Student: The binder covers a surface of the ArpU family phage transcriptional regulator from Limosilactobacillus where a helix and neighbouring loops present both hydrophobic and charged side chains.

The target sequence is: MGLFPEFNEKKTIQNVRKFFNNDKKYQRICRSAWMDGIKAQVNDVTGIHGSRKGNGSEKMMIYYAECARAKRAVEKAISACSIGSQDILNWHYVKQLTVAETKLHINHHLGHTTFTDADKMACLEFAEACDRVSMEMNCNLEILPLFLDFDDDDEKAGTNQEQNGNKTGTK

The starting 64-residue minibinder is: SEADRIQRQALKVANYYARVGRTERDRGYLRLALQNYRRLYEIAPPRRQRIIARKIAEVERLLQ

Modelled complex:
């Protein structure tokens, strides 16, 4: 509304749902963020073992820290959404309640808005906020993907049909 | 390929923020675009670096 709809809303919503539901990536991020909180015990009672596994152990600690940053970014993004969107994001997506279960928590707040419309709005608000927050926090995009998606001329232009349009040139 | 897809998506998001920042005269969005362009510049091949550098200069001028 205030922004031009320059991104593909359907693909954007799908990216959000895939992240939370299909891939369960947020659950994995949260588990790995918990591992960052106990990184002192990763350390070094076994310093020799650490040096043997130096690259592997260091890479894992970096991954845990990046997941902790991603978790904070998701939490900040949800907090930046409207109250109605926060309710849907927390109940339906973070806690993984079904549509029916989520409605029990928030139905009296929906007013005249259908759950379907409120759910789409929550996904779009989250995508916009989370992409913004993750850029501000310099999150690892392999762990916390960008959610805004675009209709893209690149798909149409990947192989160009003009290459052989010069058939008349041989005449 | 996955890294290239991620970088291309990040560039599109940065272009979107630059466009919104310019249209709405919103310095916050311009700074987000600039931050993302600089991040992408560090990992881009030389040809793409030239393109990104022009976008950086354009956003920096708007932020004056």
């Amino acid at each position: 509304m205030g922004l031009f709809p320059e991104f593909n809303e359907k693909k954007t919503i799908q990216n959000v749902r895939k992240f939370f539901n299909n891939d369960k990536k947020y659950q994995r991020i949260c588990r790995s963020a918990w591992m960052d909180g106990i990184k002192a015990q990763v350390n070094d009672v076994t310093g020799i073992h650490g040096s043997r596994k130096g690259n592997g152990s260091e890479k894992m600690m970096i991954y845990y820290a990046e997941c902790a940053r991603a978790k904070r970014a998701v939490e900040k993004a949800i907090s930046a959404c409207s109250i109605g969107s926060q309710d849907i994001l927390n109940w339906h997506y973070v806690k993984q309640l079904t549509v029916a279960e989520t409605k029990l928590h928030i139905n009296h707040h929906l007013g005249h808005t259908t759950f379907t419309d409120a759910d789409k709005m929550a996904c779009l608000e989250f995508a916009e906020a989370c992409d913004r927050v993750s850029m501000e926090m310099n999150c690892n995009l392999e762990i916390l993907p960008l959610f805004l998606d675009f209709d893209d001329d690149d798909e149409k232009a990947g192989t160009n049909q003009e290459q052989n349009g010069n058939k008349t040139g041989t005449k | 390929s996955e890294a290239d897809r991620i970088q291309r998506q990040a560039l599109k998001v940065a272009n979107y923020y630059a466009r919104v920042g310019r249209t709405e005269r919103d310095r916050g969005y311009l700074r987000l675009a600039l931050q993302n362009y600089r991040r992408l510049y560090e990992i881009a091949p030389p040809r793409r670096q030239r393109i990104i550098a022009r976008k950086i200069a354009e956003v920096e001028r708007l932020l004056q």

How is each substitution judged?

Tutor: All structures and effects come from computation, with none measured by experiment.

Student: In the binder's first helix, A10 only grazes target L141 and L146. What does A10N do?

Tutor: Predicted affinity decreases sharply, and no reliable binding pose emerges. A larger, polar side chain probably fits poorly beside these leucines.

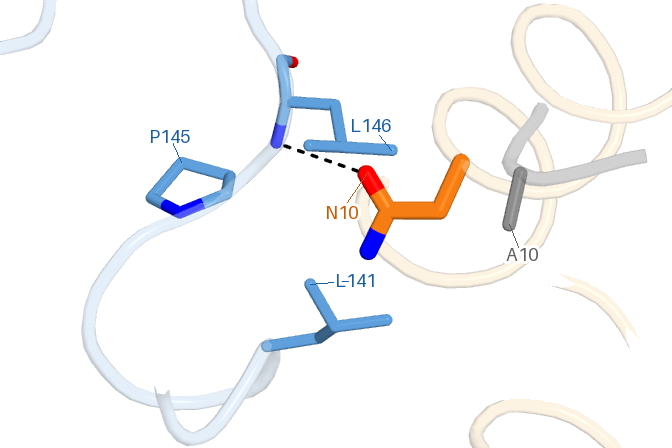
A10N near target L141, P145 and L146, with the old side chain gray, the new one orange and target residues blue. Each close-up shows one of several predicted models, with close polar atoms joined by dashes; the text goes by what most predictions agree on, which may be fewer bonds.

Student: Binder V13 rests against target M135, L146 and F150. What about V13F?

Tutor: This variant is expected to be a much weaker binder. It cannot be placed with confidence, perhaps because the ring is too bulky for the space valine fills.

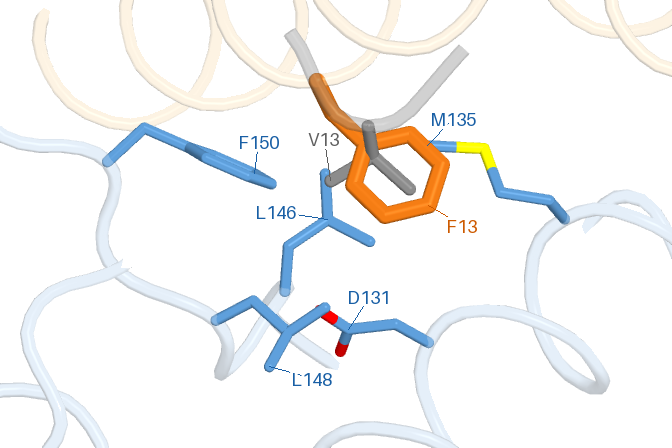
V13F among target D131, M135, L146, L148 and F150.

Student: Further along that helix, R19 forms a salt bridge with target E6. How does R19V fare?

Tutor: Predicted affinity falls steeply. The binder sits differently, with valine against target F150, suggesting that the charge pair helps set its orientation.

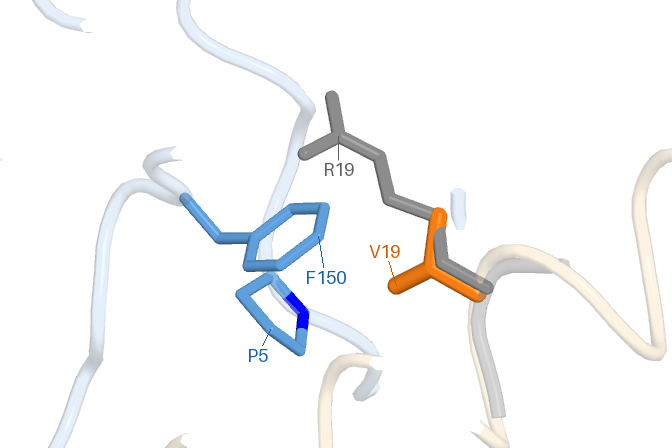
R19V near target P5 and F150, with the old binder overlaid on the new pose.

Student: And R19P, replacing the same salt-bridging arginine?

Tutor: A far weaker binder is expected, with no dependable pose. Proline cannot pair with target E6 either, and it may also distort the helix.

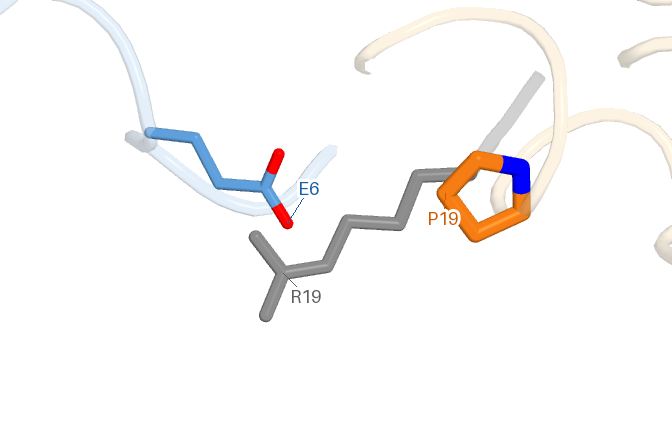
R19P near target E6, with the variant overlaid on the earlier pose.

Student: On the binder's second helix, L32 lies against target R132 and E136. What happens with L32Y?

Tutor: Predicted affinity decreases. Tyrosine touches the same partners, but contacts elsewhere rearrange: binder Y17 gains target D131, while binder V13 loses target L146. The larger ring may disturb the overall fit.

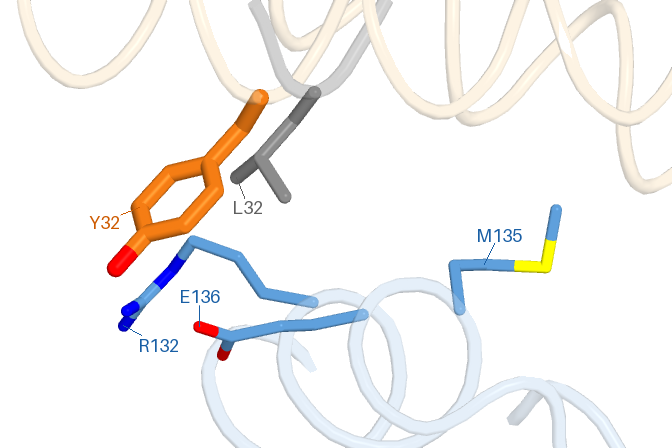
L32Y beside target R132, M135 and E136.

Student: Back at binder V13, among target M135, L146 and F150, what does V13A do?

Tutor: It greatly lowers predicted affinity. Alanine just brushes target F150, the pose shifts, and binder Q9 loses its hydrogen bonds to the backbone of target L146 and L148. Together with V13F, this suggests a narrow size preference.

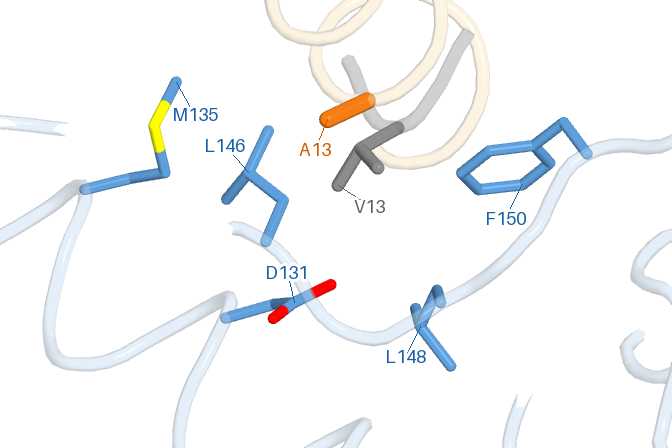
V13A among target D131, M135, L146, L148 and F150.

Student: Binder Y16, in the first helix, contacts target E6, F7, L148 and F150. What about Y16R?

Tutor: That is expected to be a weaker binder. In a shifted pose, arginine keeps target F150 and hydrogen-bonds to the backbone of D151, but loses the other partners. It probably cannot replace the ring's broad packing.

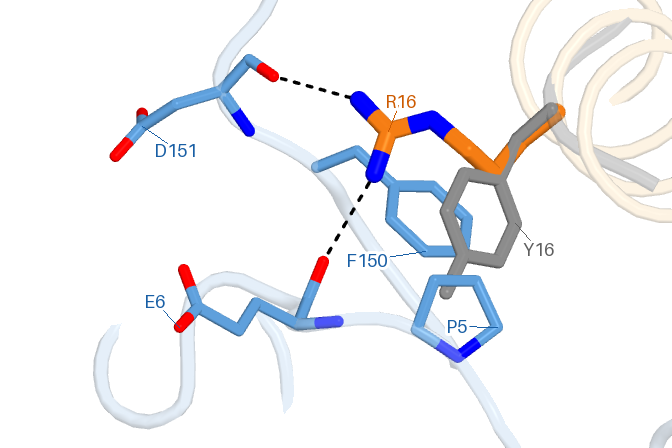
Y16R near target P5, E6, F150 and D151, with the old binder overlaid on the new pose.

Student: Binder E24, late in the first helix, has no lasting target contact. Does E24R matter?

Tutor: Predicted affinity is essentially unchanged. Arginine finds no steady partner either, which may explain why. The starting design remains the running best.

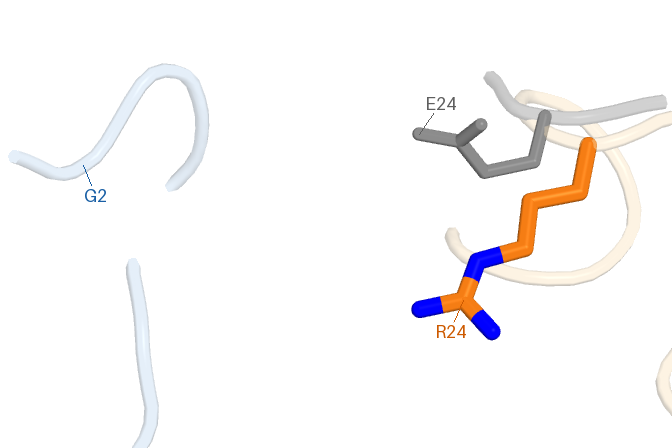
E24R shown with target G2.

Student: Its neighbour T23 also lacks a steady contact. What does T23K do?

Tutor: Predicted affinity increases, making this the running best. Lysine only skims target L3, but the pose shifts: binder L32 gains target M135, binder Y29 gains target R132, and binder Y17 hydrogen-bonds to the backbone of target E128. The benefit may therefore be indirect.

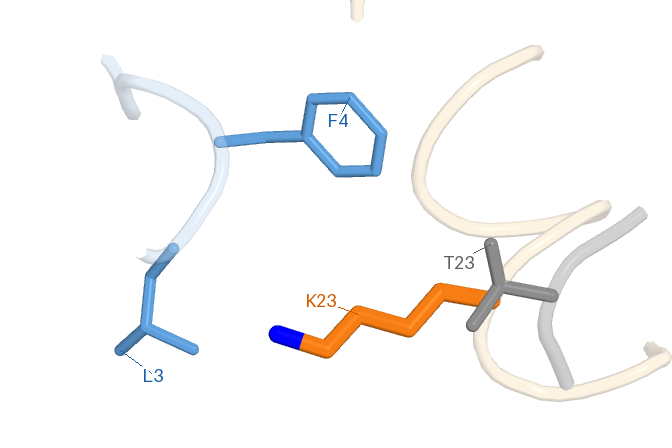
T23K near target L3 and F4.

Student: With T23K carried forward, what about N36D, where the binder's second helix touches target M135?

Tutor: There is a large decrease in predicted affinity. Aspartate still touches M135, but binder V13 no longer does. A negative charge is probably unwelcome beside this methionine and the target's nearby acidic residues.

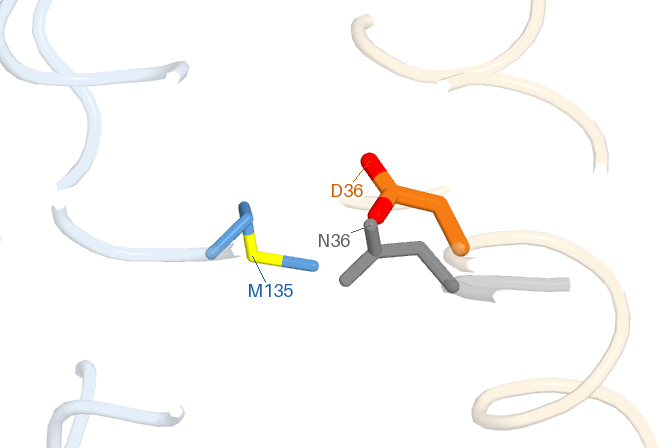
N36D beside target M135.

Student: Binder Y16 still meets target E6, F7, L148 and F150. How does Y16W compare?

Tutor: It is expected to bind more weakly than the running best. Tryptophan loses target E6, but adds packing with P5 and E128 and a hydrogen bond to the P5 backbone. These contacts do not readily explain the decrease.

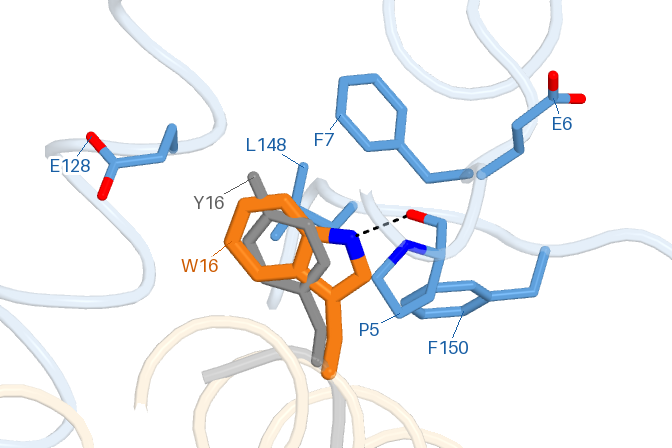
Y16W among target P5, E6, F7, E128, L148 and F150.

Student: Next door, binder N15 makes no persistent target contact. What comes of N15S?

Tutor: This variant is expected to be a stronger binder, so N15S/T23K becomes the running best. Serine has no steady partner either, and a salt bridge from binder K12 to target D152 disappears, so the contacts leave the gain unexplained.

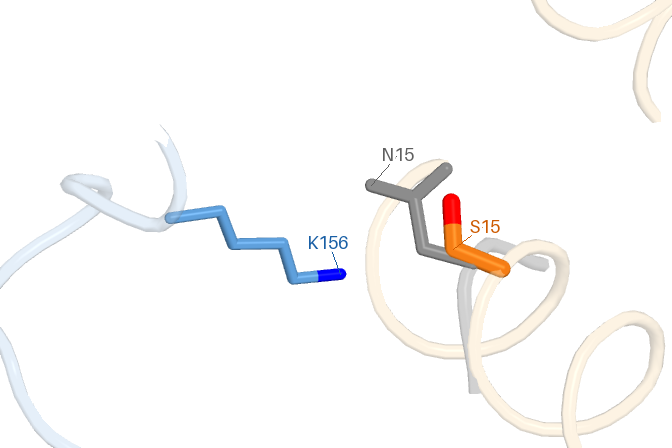
N15S shown with target K156.

Student: What if Y16L replaces the ring lying against target E6, F7, L148 and F150?

Tutor: Predicted affinity drops a long way. Leucine touches only target F4, and binder V13 loses target D131 and L148. Hydrophobicity alone seems insufficient without the ring's flat shape and reach.

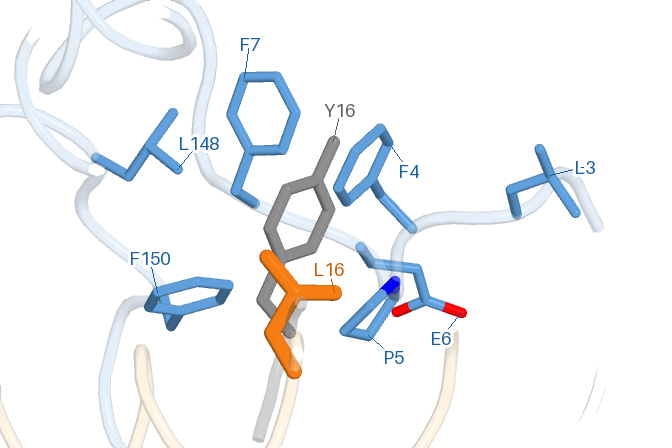
Y16L with target residues including F4, E6, F7, L148 and F150.

Student: Binder L32 now contacts target R132, M135 and E136. And L32Q?

Tutor: A weaker binder is expected. Glutamine hydrogen-bonds to the backbone of target R132 and keeps E136, but loses M135. Given the tyrosine result too, a compact nonpolar side chain seems to fit best.

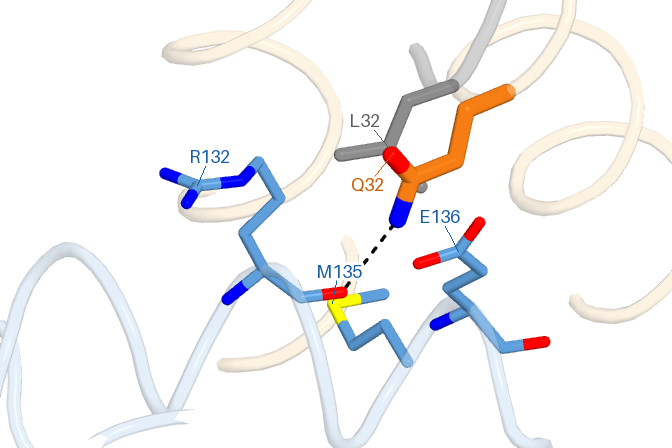
L32Q beside target R132, M135 and E136.

Student: Binder Y17, in the first helix, lies along target E128, D131, R132 and M135, hydrogen-bonding to the backbone of E128 and R132. What does Y17F do?

Tutor: It increases predicted affinity and joins N15S/T23K in the running best. Phenylalanine retains target D131, R132 and M135 without the hydrogen bonds. Perhaps those bonds do not repay the cost of taking the hydroxyl out of water.

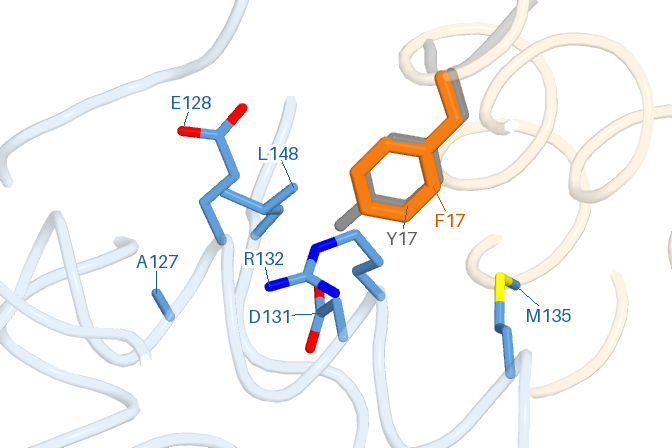
Y17F with target residues including E128, D131, R132 and M135.

Student: One helical turn away, binder A14 lightly touches target M135. What about A14E?

Tutor: Predicted affinity decreases greatly. Glutamate presses against M135, while binder F17 and L32 both lose it. The charged side chain seems to intrude on their hydrophobic packing.

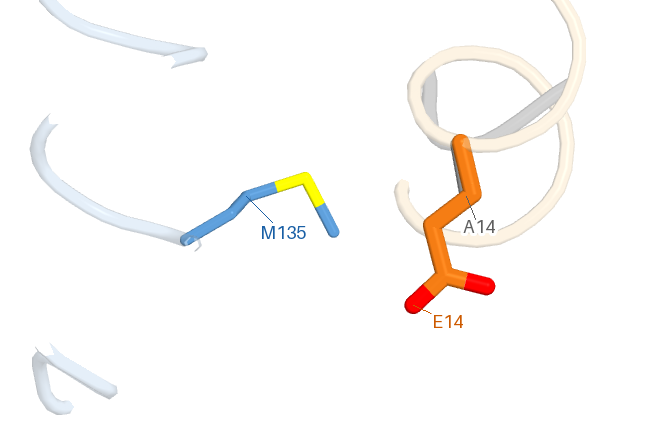
A14E beside target M135.

Student: Binder Y16 now contacts target E6, F7, E128, L148 and F150, with a hydrogen bond to E128. How does Y16F fare?

Tutor: Predicted affinity stays about level, and the running best keeps tyrosine. Phenylalanine loses the hydrogen bond and target E6 but retains the other packing, so the ring apparently matters more than the hydroxyl.

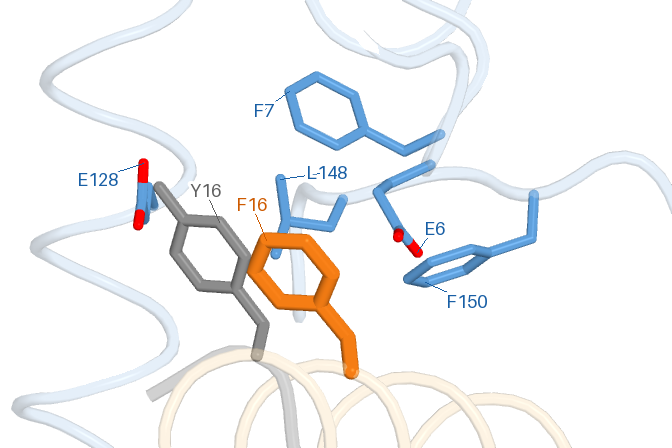
Y16F among target E6, F7, E128, L148 and F150.

Student: Which design is best overall?

Tutor: N15S/Y17F/T23K, which has a confidently modelled interface and is expected to be a much stronger binder than the starting design.

Its sequence is: SEADRIQRQALKVASYFARVGRKERDRGYLRLALQNYRRLYEIAPPRRQRIIARKIAEVERLLQ

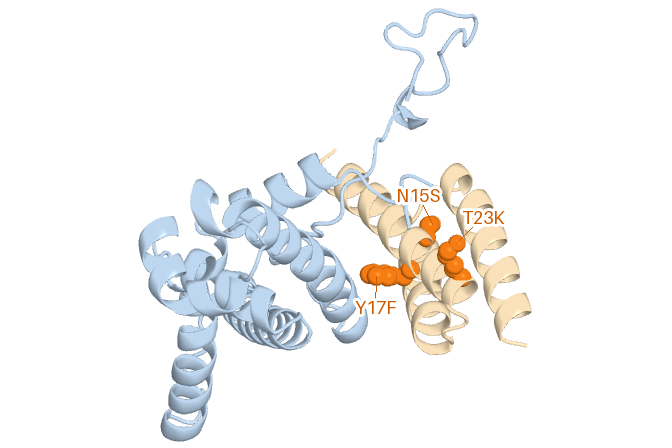
The final complex, with the target pale blue, the binder pale orange and the N15S/Y17F/T23K side chains as orange spheres.

Student: So what does this target want from a binder?

Tutor: The predictions favor closely fitted nonpolar packing around target M135, L146, L148 and F150. On the binder, that means valine at 13, tyrosine or phenylalanine at 16, phenylalanine at 17 and leucine at 32, with arginine at 19 to pair with target E6. Binder Q9 and R39 add hydrogen bonds to the target backbone, though no variant tests them. Serine at 15 and lysine at 23 are favored despite little or no direct contact.

The predictions argue against asparagine at binder position 10, acidic residues at 14 or 36, a much larger or smaller side chain at 13, and valine or proline at 19. They also disfavor arginine, leucine or tryptophan at 16 and tyrosine or glutamine at 32, even where a new hydrogen bond forms.